# Designing an antibody against PurS

The target was PurS, a subunit of the purine biosynthesis enzyme phosphoribosylformylglycinamidine synthase, from Verrucomicrobiota. Its binding site combined two loops with neighbouring stretches of helix and strand. All structures and binding changes described here were computed, and none was measured.

Target sequence: MKITVFVTPKKNVLDPQGAAVGHAMHSLGFTSAANVRVGKTVEFEVEGQDTPEFRASLDKLCQDLLSNPVIEDFRYEIGA

Starting antibody Fv: VH: QVQLQQSDAELVKPGASVKISCKASGYDFTDDTLHWVKQKPEQGLEWIGYILPRNGLTKYNEKFKGKATLTADKSSSTAYMQLNSLTSEDSAVYFCKMQALHYWGQGTTLTVSS VL: DIVMTQSQKFMSTSLGNRVSVTCKASQNVNNYLAWFQQKPGQSPKTLIYSASLRHSGVPDRFTGSGSGTDFTLTINNVQSEDLAEYFCQQLANQSPTFGGGTKLEIK

Computed backbone of the complex, before any changes:
């Protein structure tokens, strides 16, 4: 299975990289751009099946290692 | 409007347990960590732990492991904190707090008295 | 755990003055720091998040500065309603600890 985890800063957490990108977008004519956020993607492959037990383990991995849920949100996609 | 409404003050005897509630409205309760904080008179704020209601997973301050148990009911948008084996050291005001927008509940005063 | 130290437990000032409340982290917390105001008998109110951003409805006389380990909350033109205790909190890890607090007294 291919796993893609998306981790983004929470709303109202300052993202300096997002602020810098937003400023640059305004300079390039995207003047209505707002709330620009820059996150990370963690991609990996695992053997096994997409089961409720696997998803519980994946949630724990995301919360304990791949993100900081105090300041970040996460979601994931499970492919073939 | 984001609102966190906590249950009423509790007066309990040592050795008992108590369950404090925090009802959320005005935001997506399931997708944000909800935190609990302890404040004793003349002491600062202590972080107890959080719960992510979407999956029920929790993280605890080591000091409160075994003392506090965090749960959430997604259908009622309500988080709960159970405090076990109460002593006078557990007498405090307890706050719930949503993380994303830093809104606080009004606090629940717990008094443990013999 | 990351220890948050507010070295001044009490501070005294006069109306209209500028006061600075400091907060030091035992290790780098980047900009993941919030400031809270707590008036007697009330729940905390968020003043500053991400070290320097004012929360909704907070007057611009409250400013946050610093990054890494050293942070400052500055209150310009202190008003009588600023009588409160001020706390910092780091949010850089999964154990978001608070500073010990600074009580501001107005003469």
């Amino acid at each position: 299975m291919k796993i893609t985890v998306f981790v983004t800063p929470k709303k109202n957490v300052l993202d300096p990289q997002g602020a810098a990108v937003g400023h640059a977008m305004h300079s390039l004519g995207f003047t209505s751009a707002a709330n620009v956020r820059v996150g990370k993607t963690v991609e990996f492959e695992v053997e096994g099946q997409d089961t409720p037990e696997f998803r519980a383990s994946l949630d724990k991995l995301c919360q304990d290692l791949l993100s900081n849920p105090v300041i970040e949100d996460f979601r994931y996609e499970i492919g073939a | 409007q984001v609102q966190l409404q906590q249950s009423d003050a509790e007066l309990v005897k040592p050795g008992a347990s108590v369950k404090i509630s925090c009802k959320a409205s005005g935001y997506d309760f399931t997708d944000d960590t909800l935190h609990w904080v302890k404040q004793k008179p003349e002491q600062g704020l202590e972080w107890i732990g959080y719960i992510l209601p979407r999956n029920g997973l929790t993280k605890y301050n080591e000091k409160f492991k075994g003392k506090a148990t965090l749960t959430a009911d997604k259908s009622s948008s309500t988080a709960y904190m159970q405090l076990n084996s109460l002593t006078s050291e557990d007498s405090a005001v307890y706050f719930c707090k949503m993380q994303a927008l830093h809104y606080w509940g009004q606090g629940t005063t717990l008094t443990v008295s013999s | 755990d990351i220890v948050m130290t507010q070295s001044q437990k009490f501070m005294s000032t006069s109306l209209g003055n500028r006061v600075s409340v400091t907060c030091k982290a035992s290790q780098n917390v980047n900009n993941y720091l919030a400031w809270f105001q707590q008036k007697p008998g009330q729940s905390p109110k968020t003043l500053i998040y991400s070290a320097s951003l004012r929360h909704s409805g907070v007057p611009d006389r409250f400013t946050g500065s610093g990054s890494g380990t050293d942070f400052t909350l500055t209150i310009n033109n202190v008003q009588s309603e600023d009588l409160a205790e001020y706390f910092c909190q780091q949010l850089a890890n999964q154990s978001p600890t608070f500073g010990g607090g600074t009580k501001l007294e107005i003469k």

The prefixes H: and L: mark the antibody's heavy and light chains, and unprefixed residues belong to the target. Numbering is sequential along each chain. Each candidate carried a single edit to the current lead, which was initially the starting antibody.

## 1. H:Asn55Asp

H:Asn55, in CDR-H2, lay at the fringe of Asp59, Gln63 and Phe74. According to the model, changing it to aspartate likely diminished binding. The candidate could not be placed reliably on the target. Aspartate keeps the shape of asparagine but adds a negative charge, which Asp59 may have repelled.

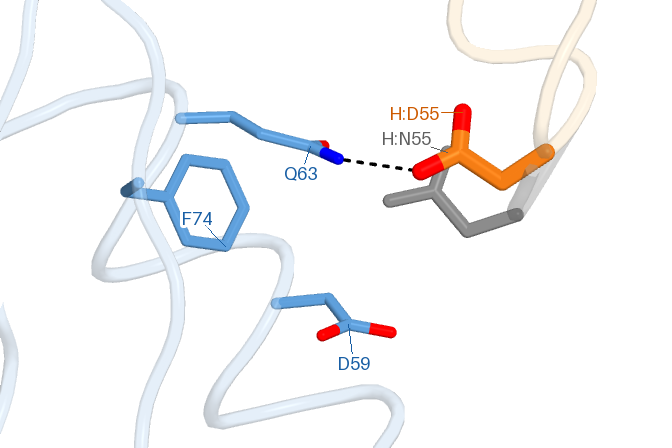
H:Asn55Asp is shown near Asp59, Gln63 and Phe74, with the old side chain gray, the new one orange and target residues blue. The close-ups each come from a single predicted structure, whose polar contacts are dashed; the text goes by what most predictions agree on, which may be fewer bonds.

## 2. H:Tyr50Asp

The ring of H:Tyr50, in CDR-H2, rested against Val70. Relative to the current lead, aspartate greatly weakened the predicted association. No dependable pose emerged, but the edit probably both stripped the cover from a hydrophobic residue and put a charge beside it.

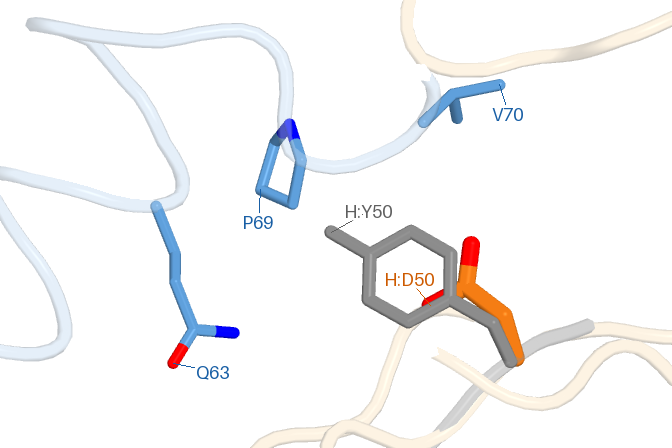
H:Tyr50Asp is overlaid on the earlier design's pose, with Gln63, Pro69 and Val70.

## 3. H3's neighbour, L:Leu91Phe

L:Leu91, in CDR-L3, packed against Val70 and hydrogen-bonded through its backbone to Asn68. Predicted engagement by the phenylalanine variant persisted essentially unchanged. The ring packed against Ile71 instead, while the backbones of H:Asp31 and H:Thr58 gained hydrogen bonds to Lys10 and Gln63. These gains apparently just offset the contacts surrendered, and leucine was retained.

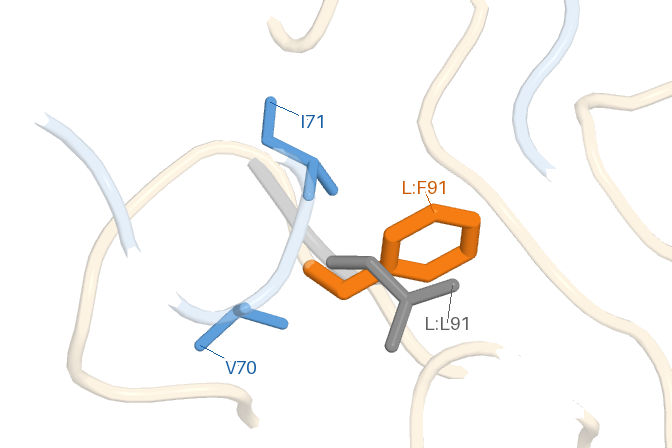
L:Leu91Phe is shown with Val70 and Ile71.

## 4. L:Leu91Thr

The same leucine, with its contacts to Val70 and Asn68, was next replaced by threonine. The model indicated that this likely reduced binding, and it left the pose uncertain. Since phenylalanine was tolerated, the position seemed to need a sizeable hydrophobic side chain, which the shorter, more polar threonine could not supply.

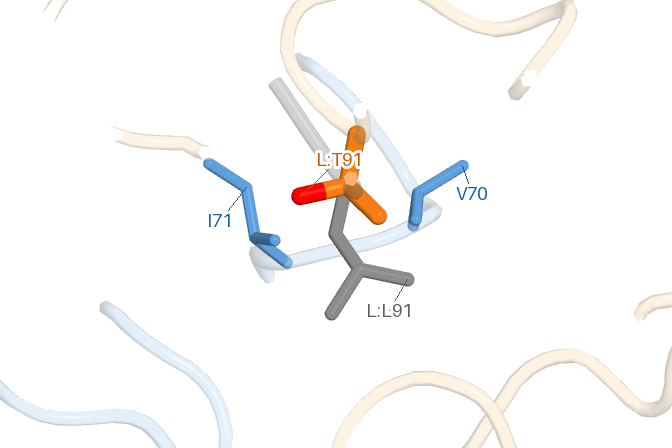
L:Leu91Thr is shown with Val70 and Ile71.

## 5. H:Tyr50Leu

This edit exchanged the tyrosine lying against Val70 for leucine. Compared with the current lead, it weakened the modelled association, though less severely than aspartate had. The new contacts could not be established. Hydrophobicity alone was apparently insufficient, suggesting that the flat ring or its hydroxyl also mattered.

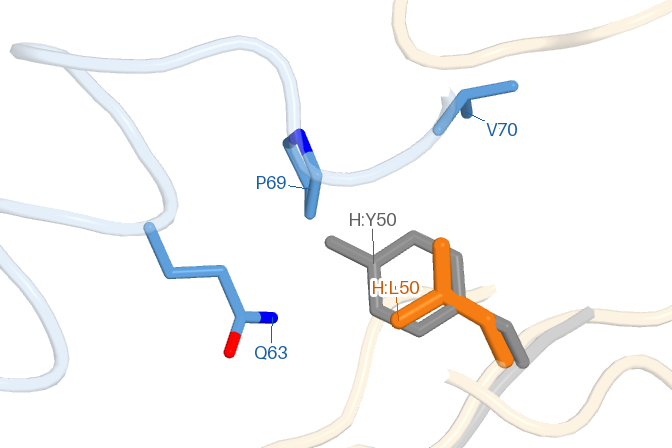
H:Tyr50Leu is shown with Gln63, Pro69 and Val70.

## 6. L:Tyr32Ser

L:Tyr32, in CDR-L1, touched both Val13 and Ile71, bridging the two target loops. With serine in its place, predicted engagement waned, and no binding arrangement was well supported. Serine retains a hydroxyl but is probably far too short to cover these two hydrophobic residues.

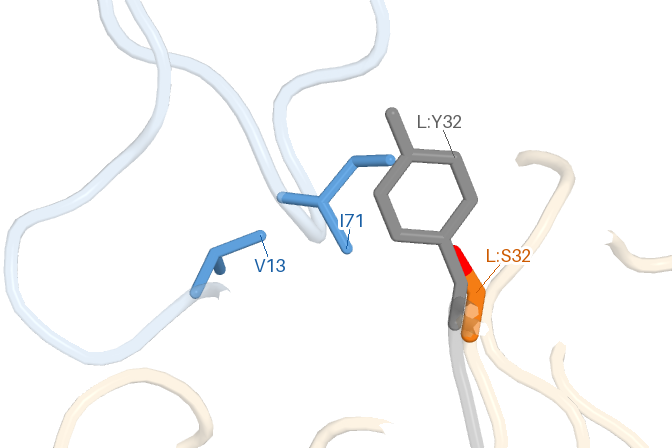
L:Tyr32Ser is shown with Val13 and Ile71.

## 7. L:Ser50Arg

L:Ser50, in CDR-L2, sat against Leu14 and hydrogen-bonded to its backbone. By the model's account, an edit to arginine likely impaired binding. The pose was unresolved, but a long, charged side chain plausibly fitted poorly where serine had approached the target's main chain so closely.

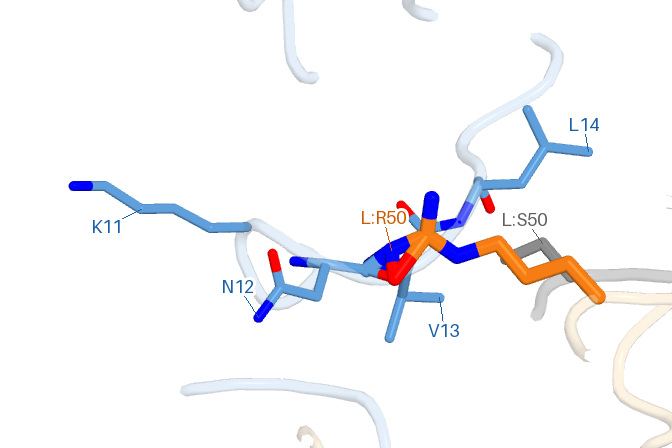
L:Ser50Arg is shown with Lys11, Asn12, Val13 and Leu14.

## 8. H:Thr33Met

H:Thr33, in CDR-H1, packed against Pro69. Against the current lead, methionine sharply weakened the computed association, and the model found no convincing pose. Although methionine can pack well against proline, its extra length may have crowded a spot where the two proteins already met.

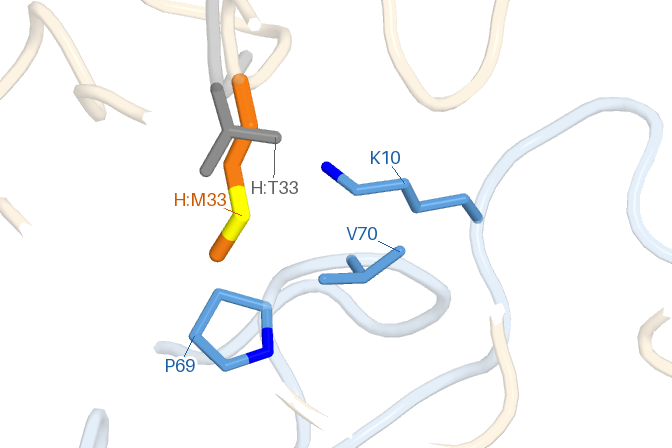
H:Thr33Met is overlaid on the earlier design's pose, with Lys10, Pro69 and Val70.

## 9. H:Leu101Gln

H:Leu101, in CDR-H3, leaned on Asn12. Modelled engagement by the glutamine variant stayed about the same. The new side chain only grazed Asn12, and both the L:Leu91 hydrogen bond to Asn68 and the L:Pro96 contact with Val70 disappeared. The contacts did not explain why these losses cost so little. The current lead kept its leucine.

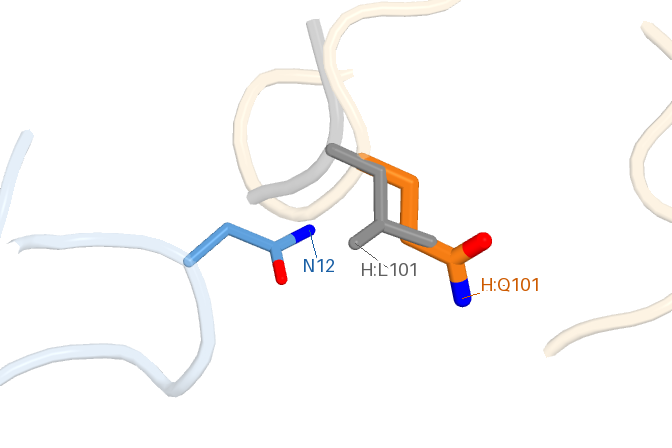
H:Leu101Gln is shown with Asn12.

## 10. H:Arg54Trp

H:Arg54, in CDR-H2, donated a hydrogen bond to the backbone of Phe74. The calculation suggested that tryptophan here likely diminished binding, and it gave no trustworthy pose. A rigid indole may have been unable to reach the strand's backbone as the flexible arginine had.

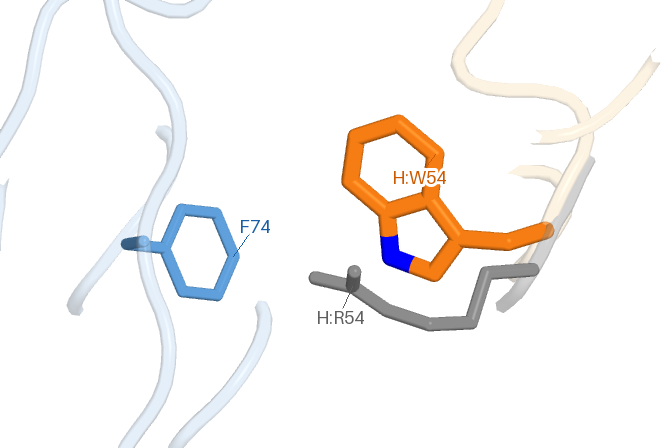
H:Arg54Trp is shown with Phe74.

## 11. L:Ser50Ile

The serine that touched Leu14 and bonded to its backbone was now changed to isoleucine. Relative to the current lead, this loosened the predicted association, leaving the candidate's placement in doubt. Both arginine and isoleucine are bulkier than serine and lack its hydroxyl, so the position probably rewarded a compact hydrogen-bonding group.

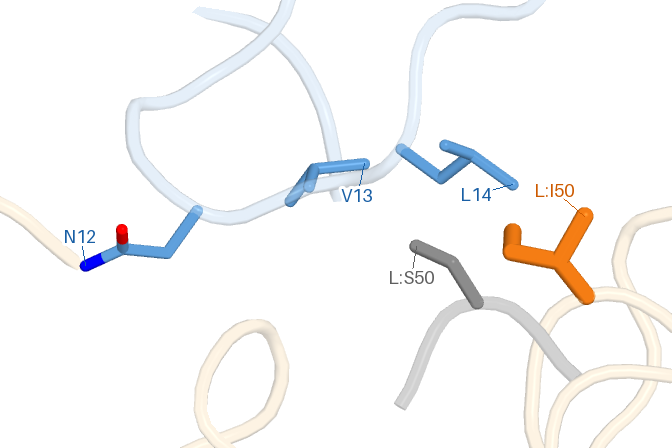
L:Ser50Ile is shown with Asn12, Val13 and Leu14.

## 12. L:Asn31Val

L:Asn31, in CDR-L1, only brushed Leu14 and Pro16. Predicted engagement by the valine variant intensified, and this candidate became the current lead. Valine packed against both residues, probably because its methyl groups suited this nonpolar patch better than an amide did. Elsewhere, the H:Ala100 backbone gained a hydrogen bond to Asn12, while L:Pro96 lost contact with Val70.

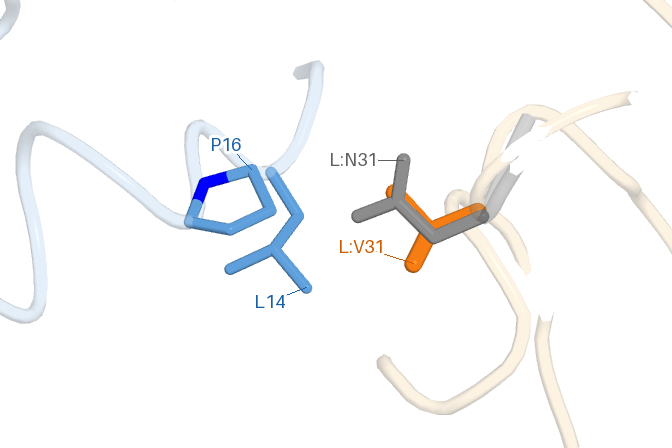
L:Asn31Val is shown with Leu14 and Pro16.

## 13. H:Asp31Asn

H:Asp31, in CDR-H1, made only marginal contact with Lys10 and Asp73. From what the model said, asparagine likely had no appreciable effect on binding. It still skimmed Lys10 but no longer reached Asp73. Charge seemed to matter little at this peripheral position, and the edit was not carried forward.

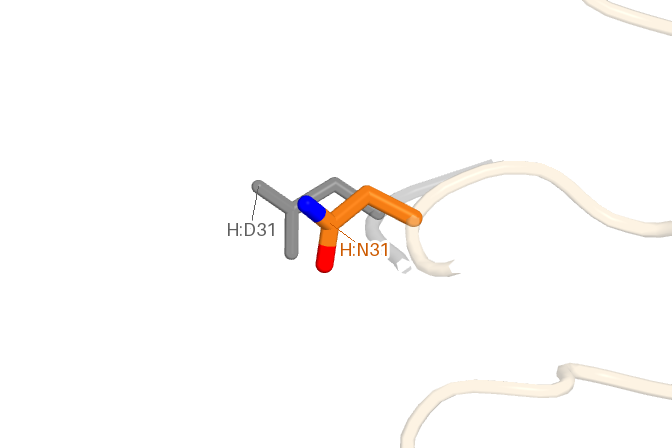
H:Asp31Asn is shown alone, with no target residue close enough to be drawn.

## 14. H:Asn55His

In the current lead, H:Asn55 formed a hydrogen bond to Gln63. Replacing it with histidine strengthened the predicted association, and the edit was adopted alongside L:Asn31Val.

The imidazole packed against Asp59 and Phe74. Gln63 found new hydrogen-bond partners in H:Tyr50 and the H:Thr58 backbone, and H:Lys59 formed a salt bridge with Asp64. Unlike the aspartate tried earlier, histidine offered a ring without a negative charge, which probably suited neighbours that were acidic and aromatic.

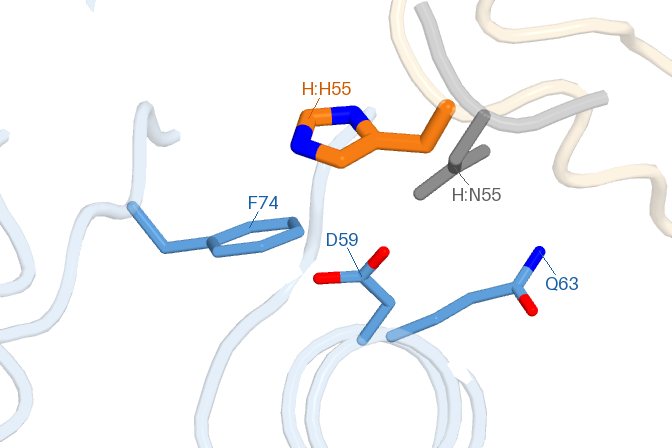
H:Asn55His is shown with Asp59, Gln63 and Phe74.

## 15. H:Gln99Gly

H:Gln99, in CDR-H3, packed against Val70. When glycine replaced it, computed engagement increased, and the candidate took over as the current lead.

Glycine scarcely touched Val70, and the salt bridge between H:Asp32 and Lys10 was lost, although H:Leu52 gained contact with Pro69. These changes alone did not account for the improvement. Removing a polar side chain from beside Val70 may have let the target loop settle more comfortably.

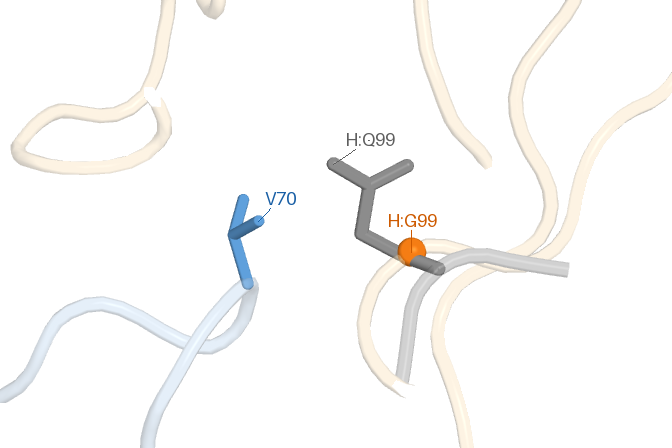
H:Gln99Gly is shown with Val70.

## 16. H:Thr33Ser

H:Thr33, still resting on Pro69, was trimmed to serine. The model suggested that binding was likely little affected. Serine made only slight contact with Pro69 and Val70, while H:Leu52 drew away from Phe74 and H:Leu57 from Lys60. Taken with the methionine result, this implied that the position tolerated shrinking much better than lengthening. Threonine was kept.

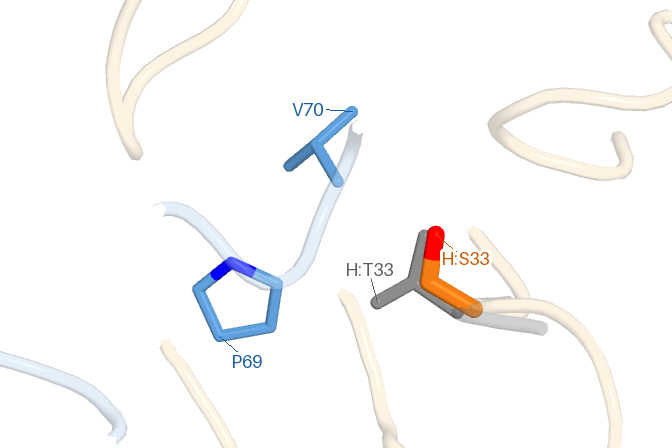
H:Thr33Ser is shown with Pro69 and Val70.

## The final design and what PurS favors

The best design was candidate 15, which combined L:Asn31Val, H:Asn55His and H:Gln99Gly. It was predicted to bind far better than the starting antibody, and its interface was modelled with confidence.

Final sequence: VH: QVQLQQSDAELVKPGASVKISCKASGYDFTDDTLHWVKQKPEQGLEWIGYILPRHGLTKYNEKFKGKATLTADKSSSTAYMQLNSLTSEDSAVYFCKMGALHYWGQGTTLTVSS VL: DIVMTQSQKFMSTSLGNRVSVTCKASQNVNVYLAWFQQKPGQSPKTLIYSASLRHSGVPDRFTGSGSGTDFTLTINNVQSEDLAEYFCQQLANQSPTFGGGTKLEIK

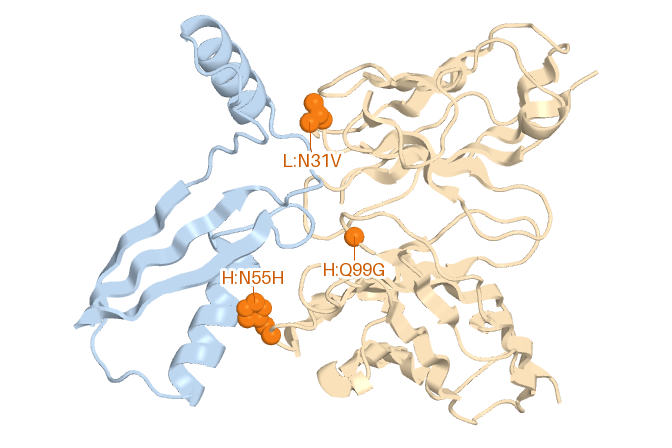
The whole final complex is shown with the target pale blue, the binder pale orange and the side chains that differ from the start as orange spheres.

The predictions favored close, largely hydrophobic packing around Pro69, Val70 and Ile71. This called for tyrosines at H:50 and L:32, a large nonpolar residue at L:91 and a small one, threonine or serine, at H:33. Glycine was preferred to glutamine at H:99. In the final model, H:His35 also touched Val70, and the backbones of L:Leu91 and L:Ala92 bonded to Asn68.

Around Leu14, the predictions favored valine at L:31 and the compact, hydrogen-bonding serine at L:50. Near the Asp59–Asp64 helix, they favored histidine at H:55, supported by packing from H:Leu57, hydrogen bonds to Gln63 and the H:Lys59 salt bridge. H:31 and H:101 each tolerated the polar replacement tried.

The edits to avoid, on these predictions, were a negative charge at H:50 or H:55, added bulk at H:33 or L:50, smaller side chains at H:50, L:32 or L:91, and tryptophan at H:54.